# Substitutions in a nanobody against a Rhodocyclaceae thioredoxin

A tryptophan sits in a loop just ahead of the paired cysteines of this thioredoxin family protein from a Rhodocyclaceae bacterium, offering a binder a broad aromatic face. All structures and binding outcomes here are computed predictions, with no assay behind them.

Target: MTTDYTPDAIDQALIDAAAGPLLLDFGTNWCGWCRSARPLVDEIVAAHPLLRHVRIEDGPGRRLGRRYRVRHWPTLVLLSGGEERARVVRPGARDDLAPLLAHLDSQPE

Starting nanobody: QVQLVESGGGVVQPGRSLRLSCAASGSISGLNPMGWYRQAPGKQRELVASIIIFDGKTNYADSVKGRFTISRDNSKNTMYLQMNSLKPEDTAVYYCYAARESDDDDDIGGYKYYWGQGTQVTVSS

Co-folded model of the target and the binder:
């Protein structure tokens, strides 16, 4: 039902080829912060049907998390046109997602 | 201080089984999760299985799903990996690991990882 974090969810080639807004969500299925953030993130994803949302497992040996400079889980990176537009770390409330919403709500989608 | 001690590795033929054990000792309060990583020659260390200590939820790599089972004996602070239907591709050093929340920005994802010394598993005809 909900998307779980997986190690092969996406690679850099697919990220570079994405046509619309893409929300990369780095974390783990066991991380308490990730579990707490899930309902907040799922709400905004449901409200933006053209937004692709991908949960990417991070951890020892995971290169994509290093490429996007992920330090804490979860880290949410919003890309558009291959470029990072906003980033949110460990959201605890809807207001913490404001940087993502500012971009998403300003788009003609 | 956290000590993790693995046992149960060895050399087996394809299709056979092994059971790995990991005993945890020391300052183990707050460890969550625990599980197993493995590293084959020339490859990066990869997650095999994990167990959430507080609710028992398990996670498995797709390559081992249905063949490997992680379990835990709470009374002995010991975790197990039952490895059935072993394949040559399972050949690796298997590391017991545990994680704990950390304030250090250099720790991965906000967690400090603790590792055992590793136990060799070789699946070969």
């Amino acid at each position: 039902m909900t998307t779980d974090y997986t190690p092969d969810a996406i690679d850099q080639a697919l990220i570079d080829a994405a046509a619309g807004p893409l929300l990369l969500d780095f974390g783990t299925n066991w991380c308490g912060w990730c579990r707490s953030a899930r309902p907040l993130v799922d709400e905004i994803v449901a409200a933006h049907p053209l937004l692709r949302h991908v949960r990417i497992e991070d951890g020892p040996g995971r290169r994509l998390g290093r490429r996007y400079r992920v330090r804490h889980w979860p880290t949410l990176v919003l890309l558009s046109g291959g470029e990072e537009r906003a980033r949110v770390v460990r959201p605890g409330a809807r207001d913490d997602l404001a940087p993502l919403l500012a971009h998403l709500d300003s788009q003609p989608e | 201080q956290v000590q993790l001690v693995e046992s149960g590795g060895g050399v087996v033929q394809p299709g056979r089984s092994l059971r790995l054990s990991c005993a945890a000792s020391g300052s183990i309060s707050g460890l969550n999760p625990m599980g197993w990583y493995r590293q084959a020659p020339g490859k990066q260390r990869e997650l095999v299985a994990s167990i959430i200590i507080f609710d028992g939820k398990t996670n498995y790599a797709d390559s081992v799903k249905g063949r490997f089972t992680i379990s835990r004996d709470n009374s002995k602070n010991t975790m197990y990996l039952q490895m059935n239907s072993l394949k040559p591709e399972d050949t690796a050093v298997y590391y017991c690991y545990a994680a704990r929340e950390s304030d250090d920005d250099d720790d991965i994802g906000g967690y400090k990882y603790y590792w055992g010394q590793g136990t060799q598993v070789t699946v070969s005809s």

Numbering is sequential along each chain, without an antibody scheme. The binder's CDR1 and CDR2 touch that tryptophan, Trp30, while CDR3 runs along the target's Arg71–Trp73 loop and shares its Pro60 with the framework. Each mutant is built on the working design, the best so far, and compared with it.

## G110D/Y113K

In CDR3, Gly110 makes a backbone hydrogen bond with the target's Arg71, and Tyr113 lies against its Pro60 and Trp73. The mutant is a much poorer predicted binder, with no reliable pose. Either charged replacement could be responsible, one by constraining the backbone, the other by removing a ring.

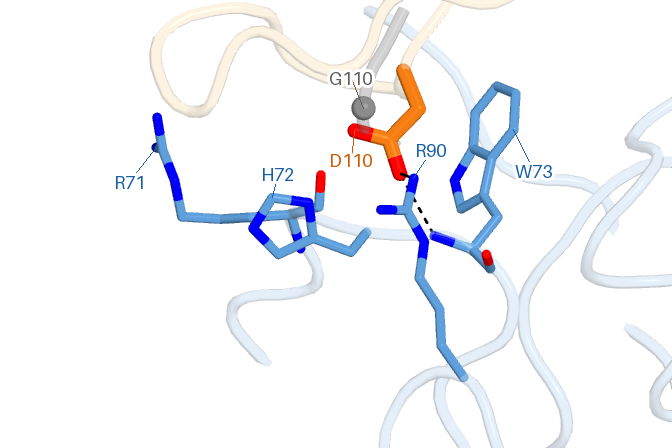
G110D near the target's Arg71, His72, Trp73 and Arg90, with the old side chain gray, the new one orange and target residues blue. Throughout, dashed lines are the polar contacts of just the one model drawn; the text counts only contacts that most of the models share.

## K57R/A99S/D107N/G109P

Lys57 in CDR2 has no lasting contact, while CDR3's Ala99 and Asp107 graze the target's Trp30 and Arg71, respectively. Gly109 pairs its backbone with the target's Arg71 and Trp73 and also bonds to Arg90. The set is predicted to impair binding severely, leaving the pose uncertain. Proline, which lacks an amide hydrogen, is a plausible but unisolated cause.

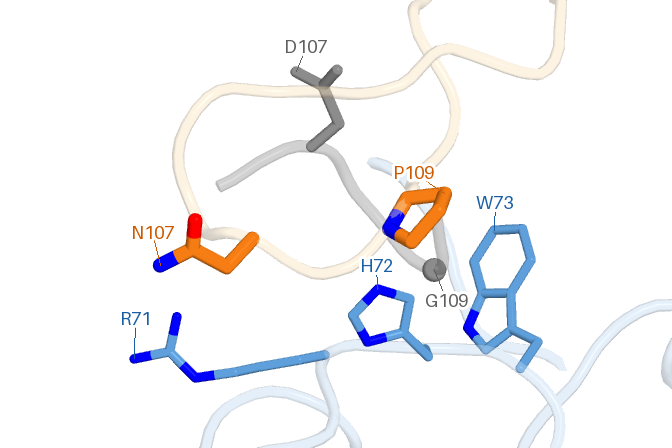
G109P and D107N laid onto the earlier pose, beside the target's Arg71, His72 and Trp73.

## D106E/D107N/G109S/Y113G

This mutant alters Asp106, salt-bridged to the target's Arg71, along with Asp107, the backbone-bonded Gly109 and the packing ring of Tyr113. It is a far poorer predicted binder and cannot be placed with confidence. Losing both the glycine and the ring may outweigh the two conservative changes.

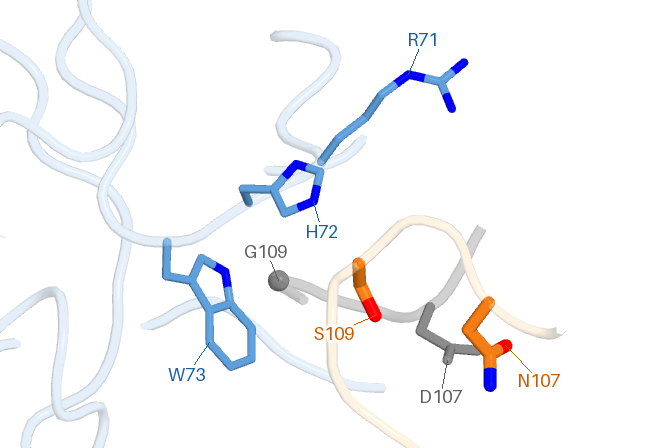
G109S and D107N superposed on the earlier pose, with the target's Arg71, His72 and Trp73.

## A99L/G109E/Y111T/Y113L

Alongside Ala99 and Gly109, both CDR3 tyrosines at the interface change: Tyr111, against the target's Trp30, Cys31 and Trp73, and Tyr113, against Pro60 and Trp73. Predicted binding drops sharply, and no dependable pose emerges. Threonine and leucine probably cover the tryptophans less well, though Glu109 could suffice to explain the loss.

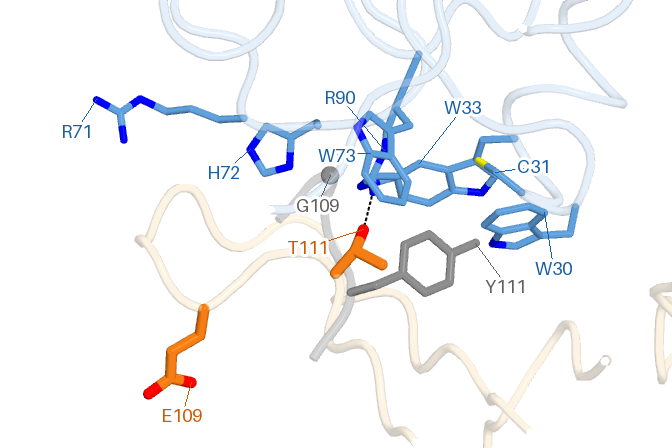
Y111T and G109E among the target's Trp30, Cys31, Trp33, Arg71, Trp73 and Arg90.

## P33V

Pro33 in CDR1 rests on the target's Trp30. The valine mutant is a better predicted binder and becomes the working design. Val33 keeps that contact, the binder's Asn32 and Ala99 now pack there too, and its Glu101 settles against the target's Trp33. Valine may free the backbone while remaining compact and nonpolar.

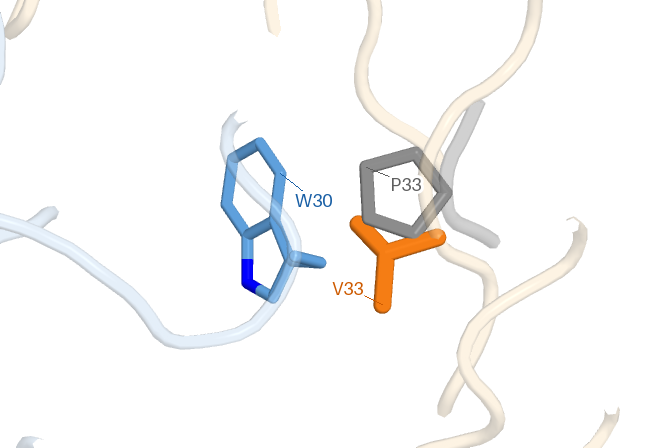
P33V against the target's Trp30.

## I108G/G110N

CDR3's Ile108 now lies against the target's Gly59, Pro60 and Arg66, and Gly110 bonds to the Arg71 backbone. Replacing both is predicted to impair binding greatly. Neither new residue holds a contact, and the binder's Gly109 loses its backbone pairing with Arg71 and Trp73. New bonds elsewhere, including a salt bridge from the binder's Lys57 to the target's Asp4, apparently cannot compensate for the displaced loop.

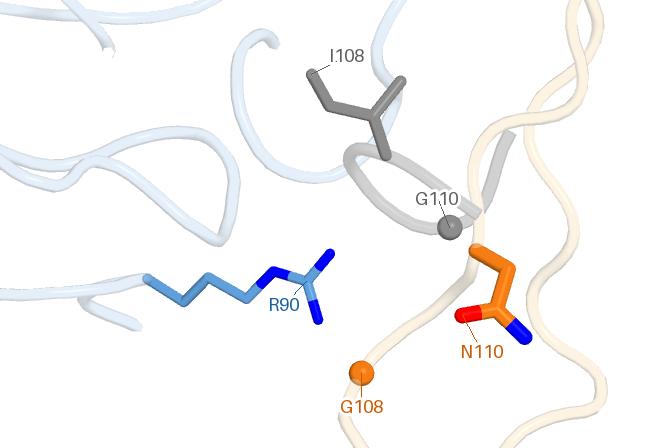
I108G and G110N near the target's Arg90, with the old binder laid onto the new pose.

## G109Q

Here only Gly109 changes, the binder residue whose backbone bonds to the target's Arg71, Trp73 and Arg90. The result is a much poorer predicted binder without a credible pose. The position probably needs glycine's small size or backbone freedom, which would also fit the earlier losses involving proline, serine and glutamate.

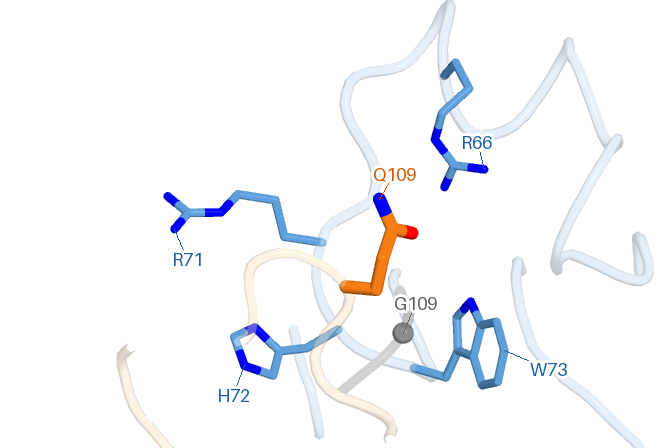
G109Q laid onto the earlier pose, near the target's Arg66, Arg71, His72 and Trp73.

## V33Q

The binder's Val33 presents a small hydrophobic surface to the target's Trp30. Glutamine is predicted to impair binding heavily, even though it still packs on the ring and adds a hydrogen bond to that residue. Contacts alone do not explain this; a longer, polar side chain may be costly to bury.

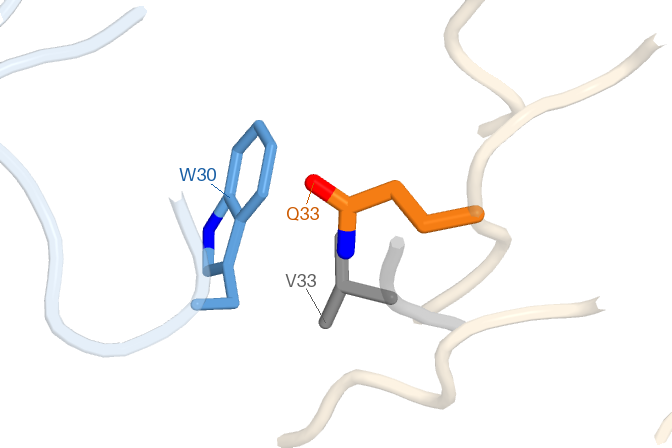
V33Q beside the target's Trp30.

## V33P/D107S/I108L/Y111R

Val33, on the target's Trp30, reverts to proline, and Asp107 at the interface edge becomes serine. Ile108 and Tyr111 also change, the latter having packed on the target's Trp30, Cys31 and Trp73 and bonded to its Gly32 backbone. This is a far poorer predicted binder, with an unresolved pose. Several packing residues change together, so none can be singled out.

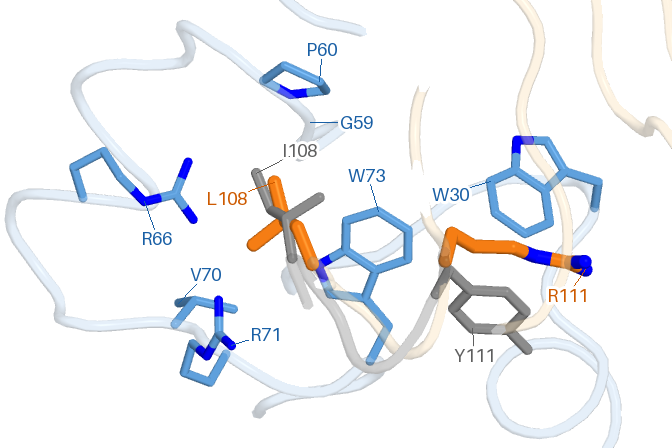
I108L and Y111R with the target's Trp30, Gly59, Pro60, Arg66, Arg71 and Trp73.

## I52Y/F54L/E101I/G109D

In CDR2, Ile52 contacts the target's Asn29 and Trp30, and Phe54 its Arg35. In CDR3, Glu101 packs and hydrogen-bonds with the target's Trp33, while Gly109 holds the backbone pairing. Changing all four is predicted to impair binding drastically, and no convincing pose remains. Losing Gly109 could account for that, so little is learned about the others.

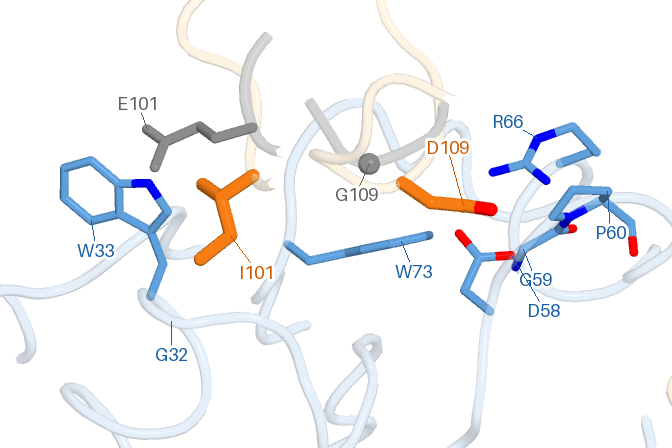
G109D and E101I laid onto the earlier pose, with the target's Gly32, Trp33, Pro60, Arg66 and Trp73.

## D105E

Asp105 in CDR3 only brushes the target's Arg71 and His72. Glutamate leaves predicted binding essentially unchanged and is not kept. It does reach Arg71 to form a salt bridge, but a presumably exposed ion pair may gain little over hydration.

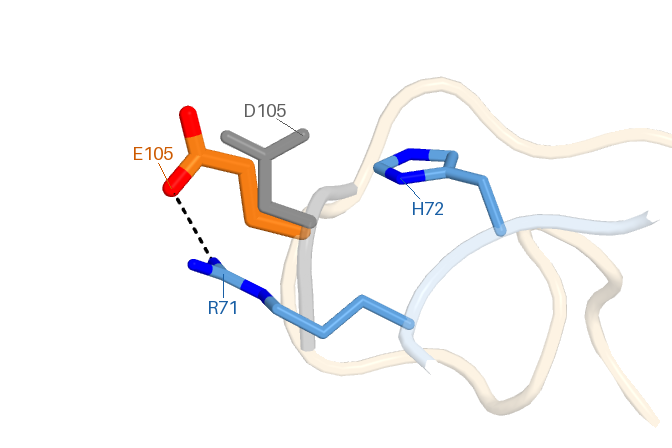
D105E near the target's Arg71 and His72.

## I108L/Y111R

This pair replaces Ile108, on the target's Gly59, Pro60 and Arg66, and Tyr111, on its Trp30, Cys31 and Trp73. Together they make a much poorer predicted binder. Leu108 merely skims Arg71; Arg111 still meets both tryptophans but lies close to the target's Arg90. The binder also loses Gly109's bond to Trp73 and Glu101's hold on the target's Trp33. Altered shape and charge repulsion may both contribute.

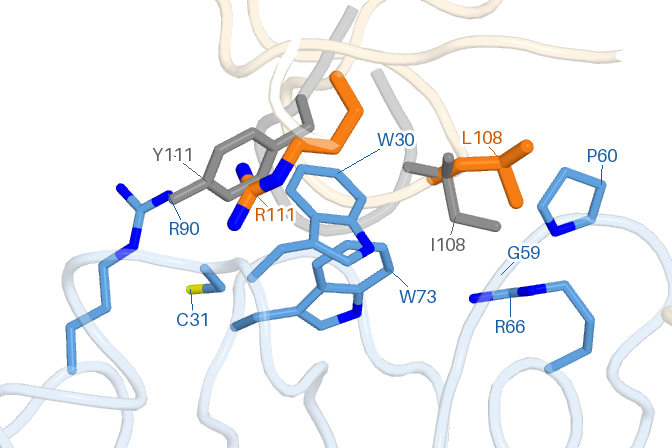
Y111R and I108L amid the target's Trp30, Cys31, Pro60, Arg66, Trp73 and Arg90.

## D105E/Y113F

The lightly engaged Asp105 changes again, now with Tyr113, which packs on the target's Trp30, Pro60 and Trp73. The pair is predicted to improve binding, and both substitutions enter the working design. Phe113 keeps all three partners, and Glu105 bonds through its backbone to Arg71. The binder's Leu47, Ile52 and Asn59 gain packing on the target's Glu57, Arg35 and Asn29, respectively, while its Asn32 leaves Trp30. Since D105E alone was neutral, dropping the hydroxyl in this nonpolar setting is the likelier cause.

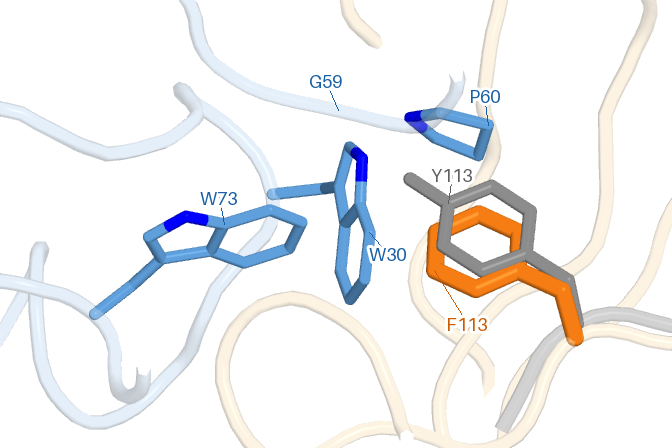
Y113F with the target's Trp30, Gly59, Pro60 and Trp73.

## V33M/Y111G

The binder's Val33 and Tyr111 both touch the target's Trp30, and the tyrosine also covers Cys31 and Trp73. With methionine and glycine, the mutant is a far poorer predicted binder and has no trustworthy pose. Removing the ring probably leaves a gap, while methionine may crowd Trp30.

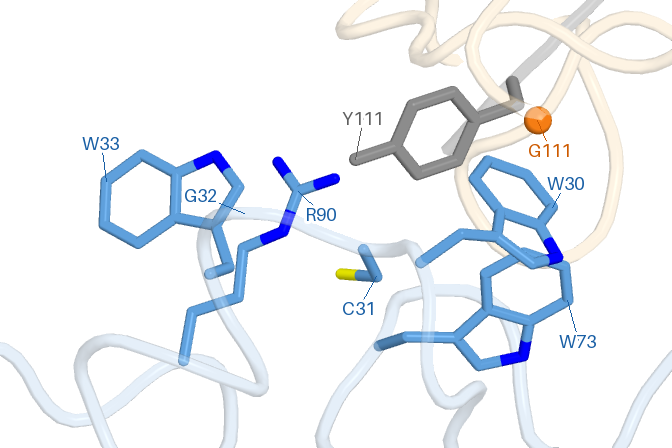
Y111G near the target's Trp30, Cys31, Trp33, Trp73 and Arg90.

## I108H/G109L

Ile108 now packs on the target's Gly59, Pro60 and Trp73, next to Gly109 and its backbone bonds. These substitutions are predicted to impair binding profoundly, and the placement becomes unreliable. That again fits a need for glycine at 109, leaving histidine's own effect unknown.

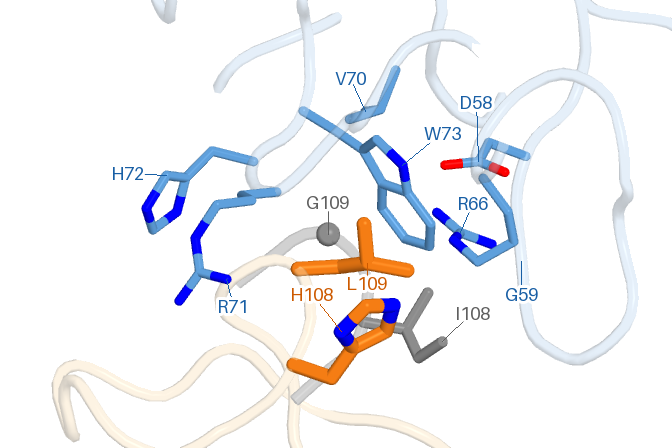
G109L and I108H with the target's Gly59, Arg66, Arg71, His72 and Trp73.

## D103E

Asp103 in CDR3 makes no persistent contact. Lengthening it makes no appreciable difference to predicted binding, so the working design stands. Glu103 also stays clear of the target, which probably explains the indifference.

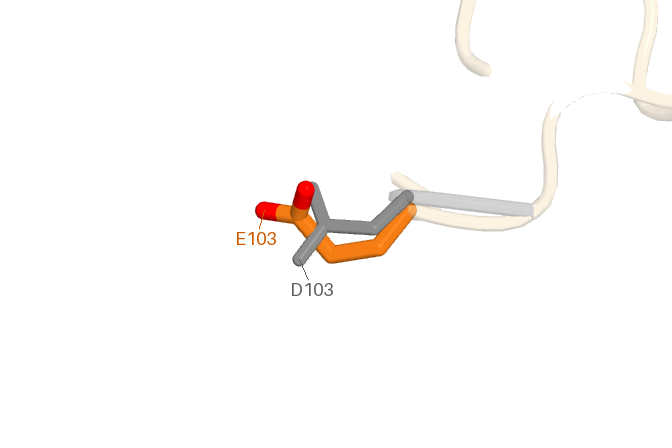
D103E, with no target residue close enough to be drawn.

## K57S/D103E/E105Q/D106E

CDR2's Lys57 grazes the target's Arg35. In CDR3, Glu105 bonds through its backbone to the target's Arg71, while Asp103 and, by this stage, Asp106 have no stable partner. The mutant is a better predicted binder, and all four substitutions are kept. Glu103 now packs and hydrogen-bonds with the target's His72, and Ser57 still skims Arg35. Gln105 and Glu106 make no steady contact, and the binder's Ala99 leaves Trp30. The His72 contact or removal of positive charge near Arg35 may help, but D103E alone was neutral and no single change can be credited.

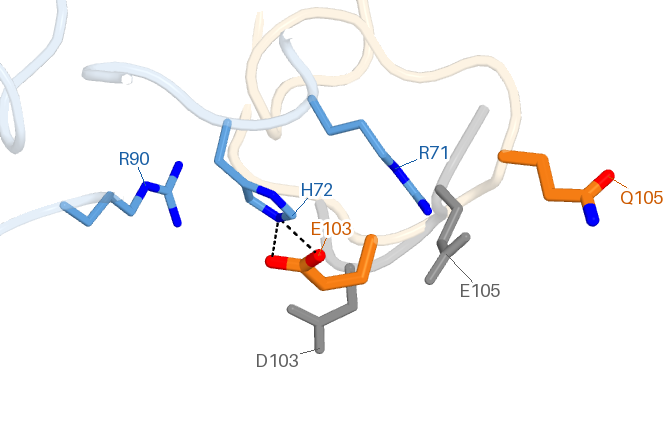
D103E and E105Q near the target's Arg71, His72 and Arg90.

## The resulting design

This last mutant is the best overall, carrying P33V/K57S/D103E/D105Q/D106E/Y113F relative to the start. It is a far better predicted binder than the original, with a confidently modelled interface.

Final nanobody: QVQLVESGGGVVQPGRSLRLSCAASGSISGLNVMGWYRQAPGKQRELVASIIIFDGSTNYADSVKGRFTISRDNSKNTMYLQMNSLKPEDTAVYYCYAARESEDQEDIGGYKFYWGQGTQVTVSS

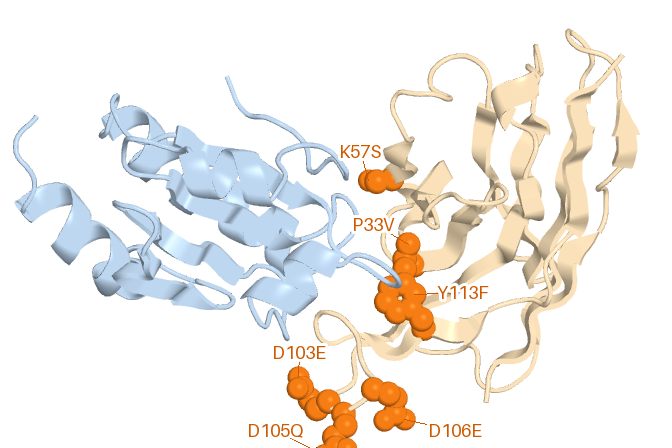
The whole final complex, with the target pale blue, the binder pale orange and side chains that differ from the start as orange spheres.

## What the target wants

The predictions favor a CDR3 that pairs its backbone with the target's Arg71 and Trp73 through Gly109 and Gly110. The case for glycine is firmest at 109, where a single substitution isolates it.

Around this pairing they favor nonpolar packing: the binder's Ile108 on the target's Pro60 and Trp73, Tyr111 across both Trp30 and Trp73, and an aromatic ring at 113, preferably phenylalanine. At binder position 33, compact valine suits Trp30 better than proline or glutamine. The framework's Tyr37 and Trp115 also cover Pro60, though neither was varied.

At the rim, the final model matches the binder's Asp55, Glu101 and Glu103 with the target's Arg35, Trp33 and His72, respectively, and binder positions 103 and 105 tolerate conservative changes. The predictions argue against adding a side chain at 109, stripping the CDR3 rings or placing positive charge near the target's Arg90, and against assuming that an extra hydrogen bond or salt bridge will improve binding.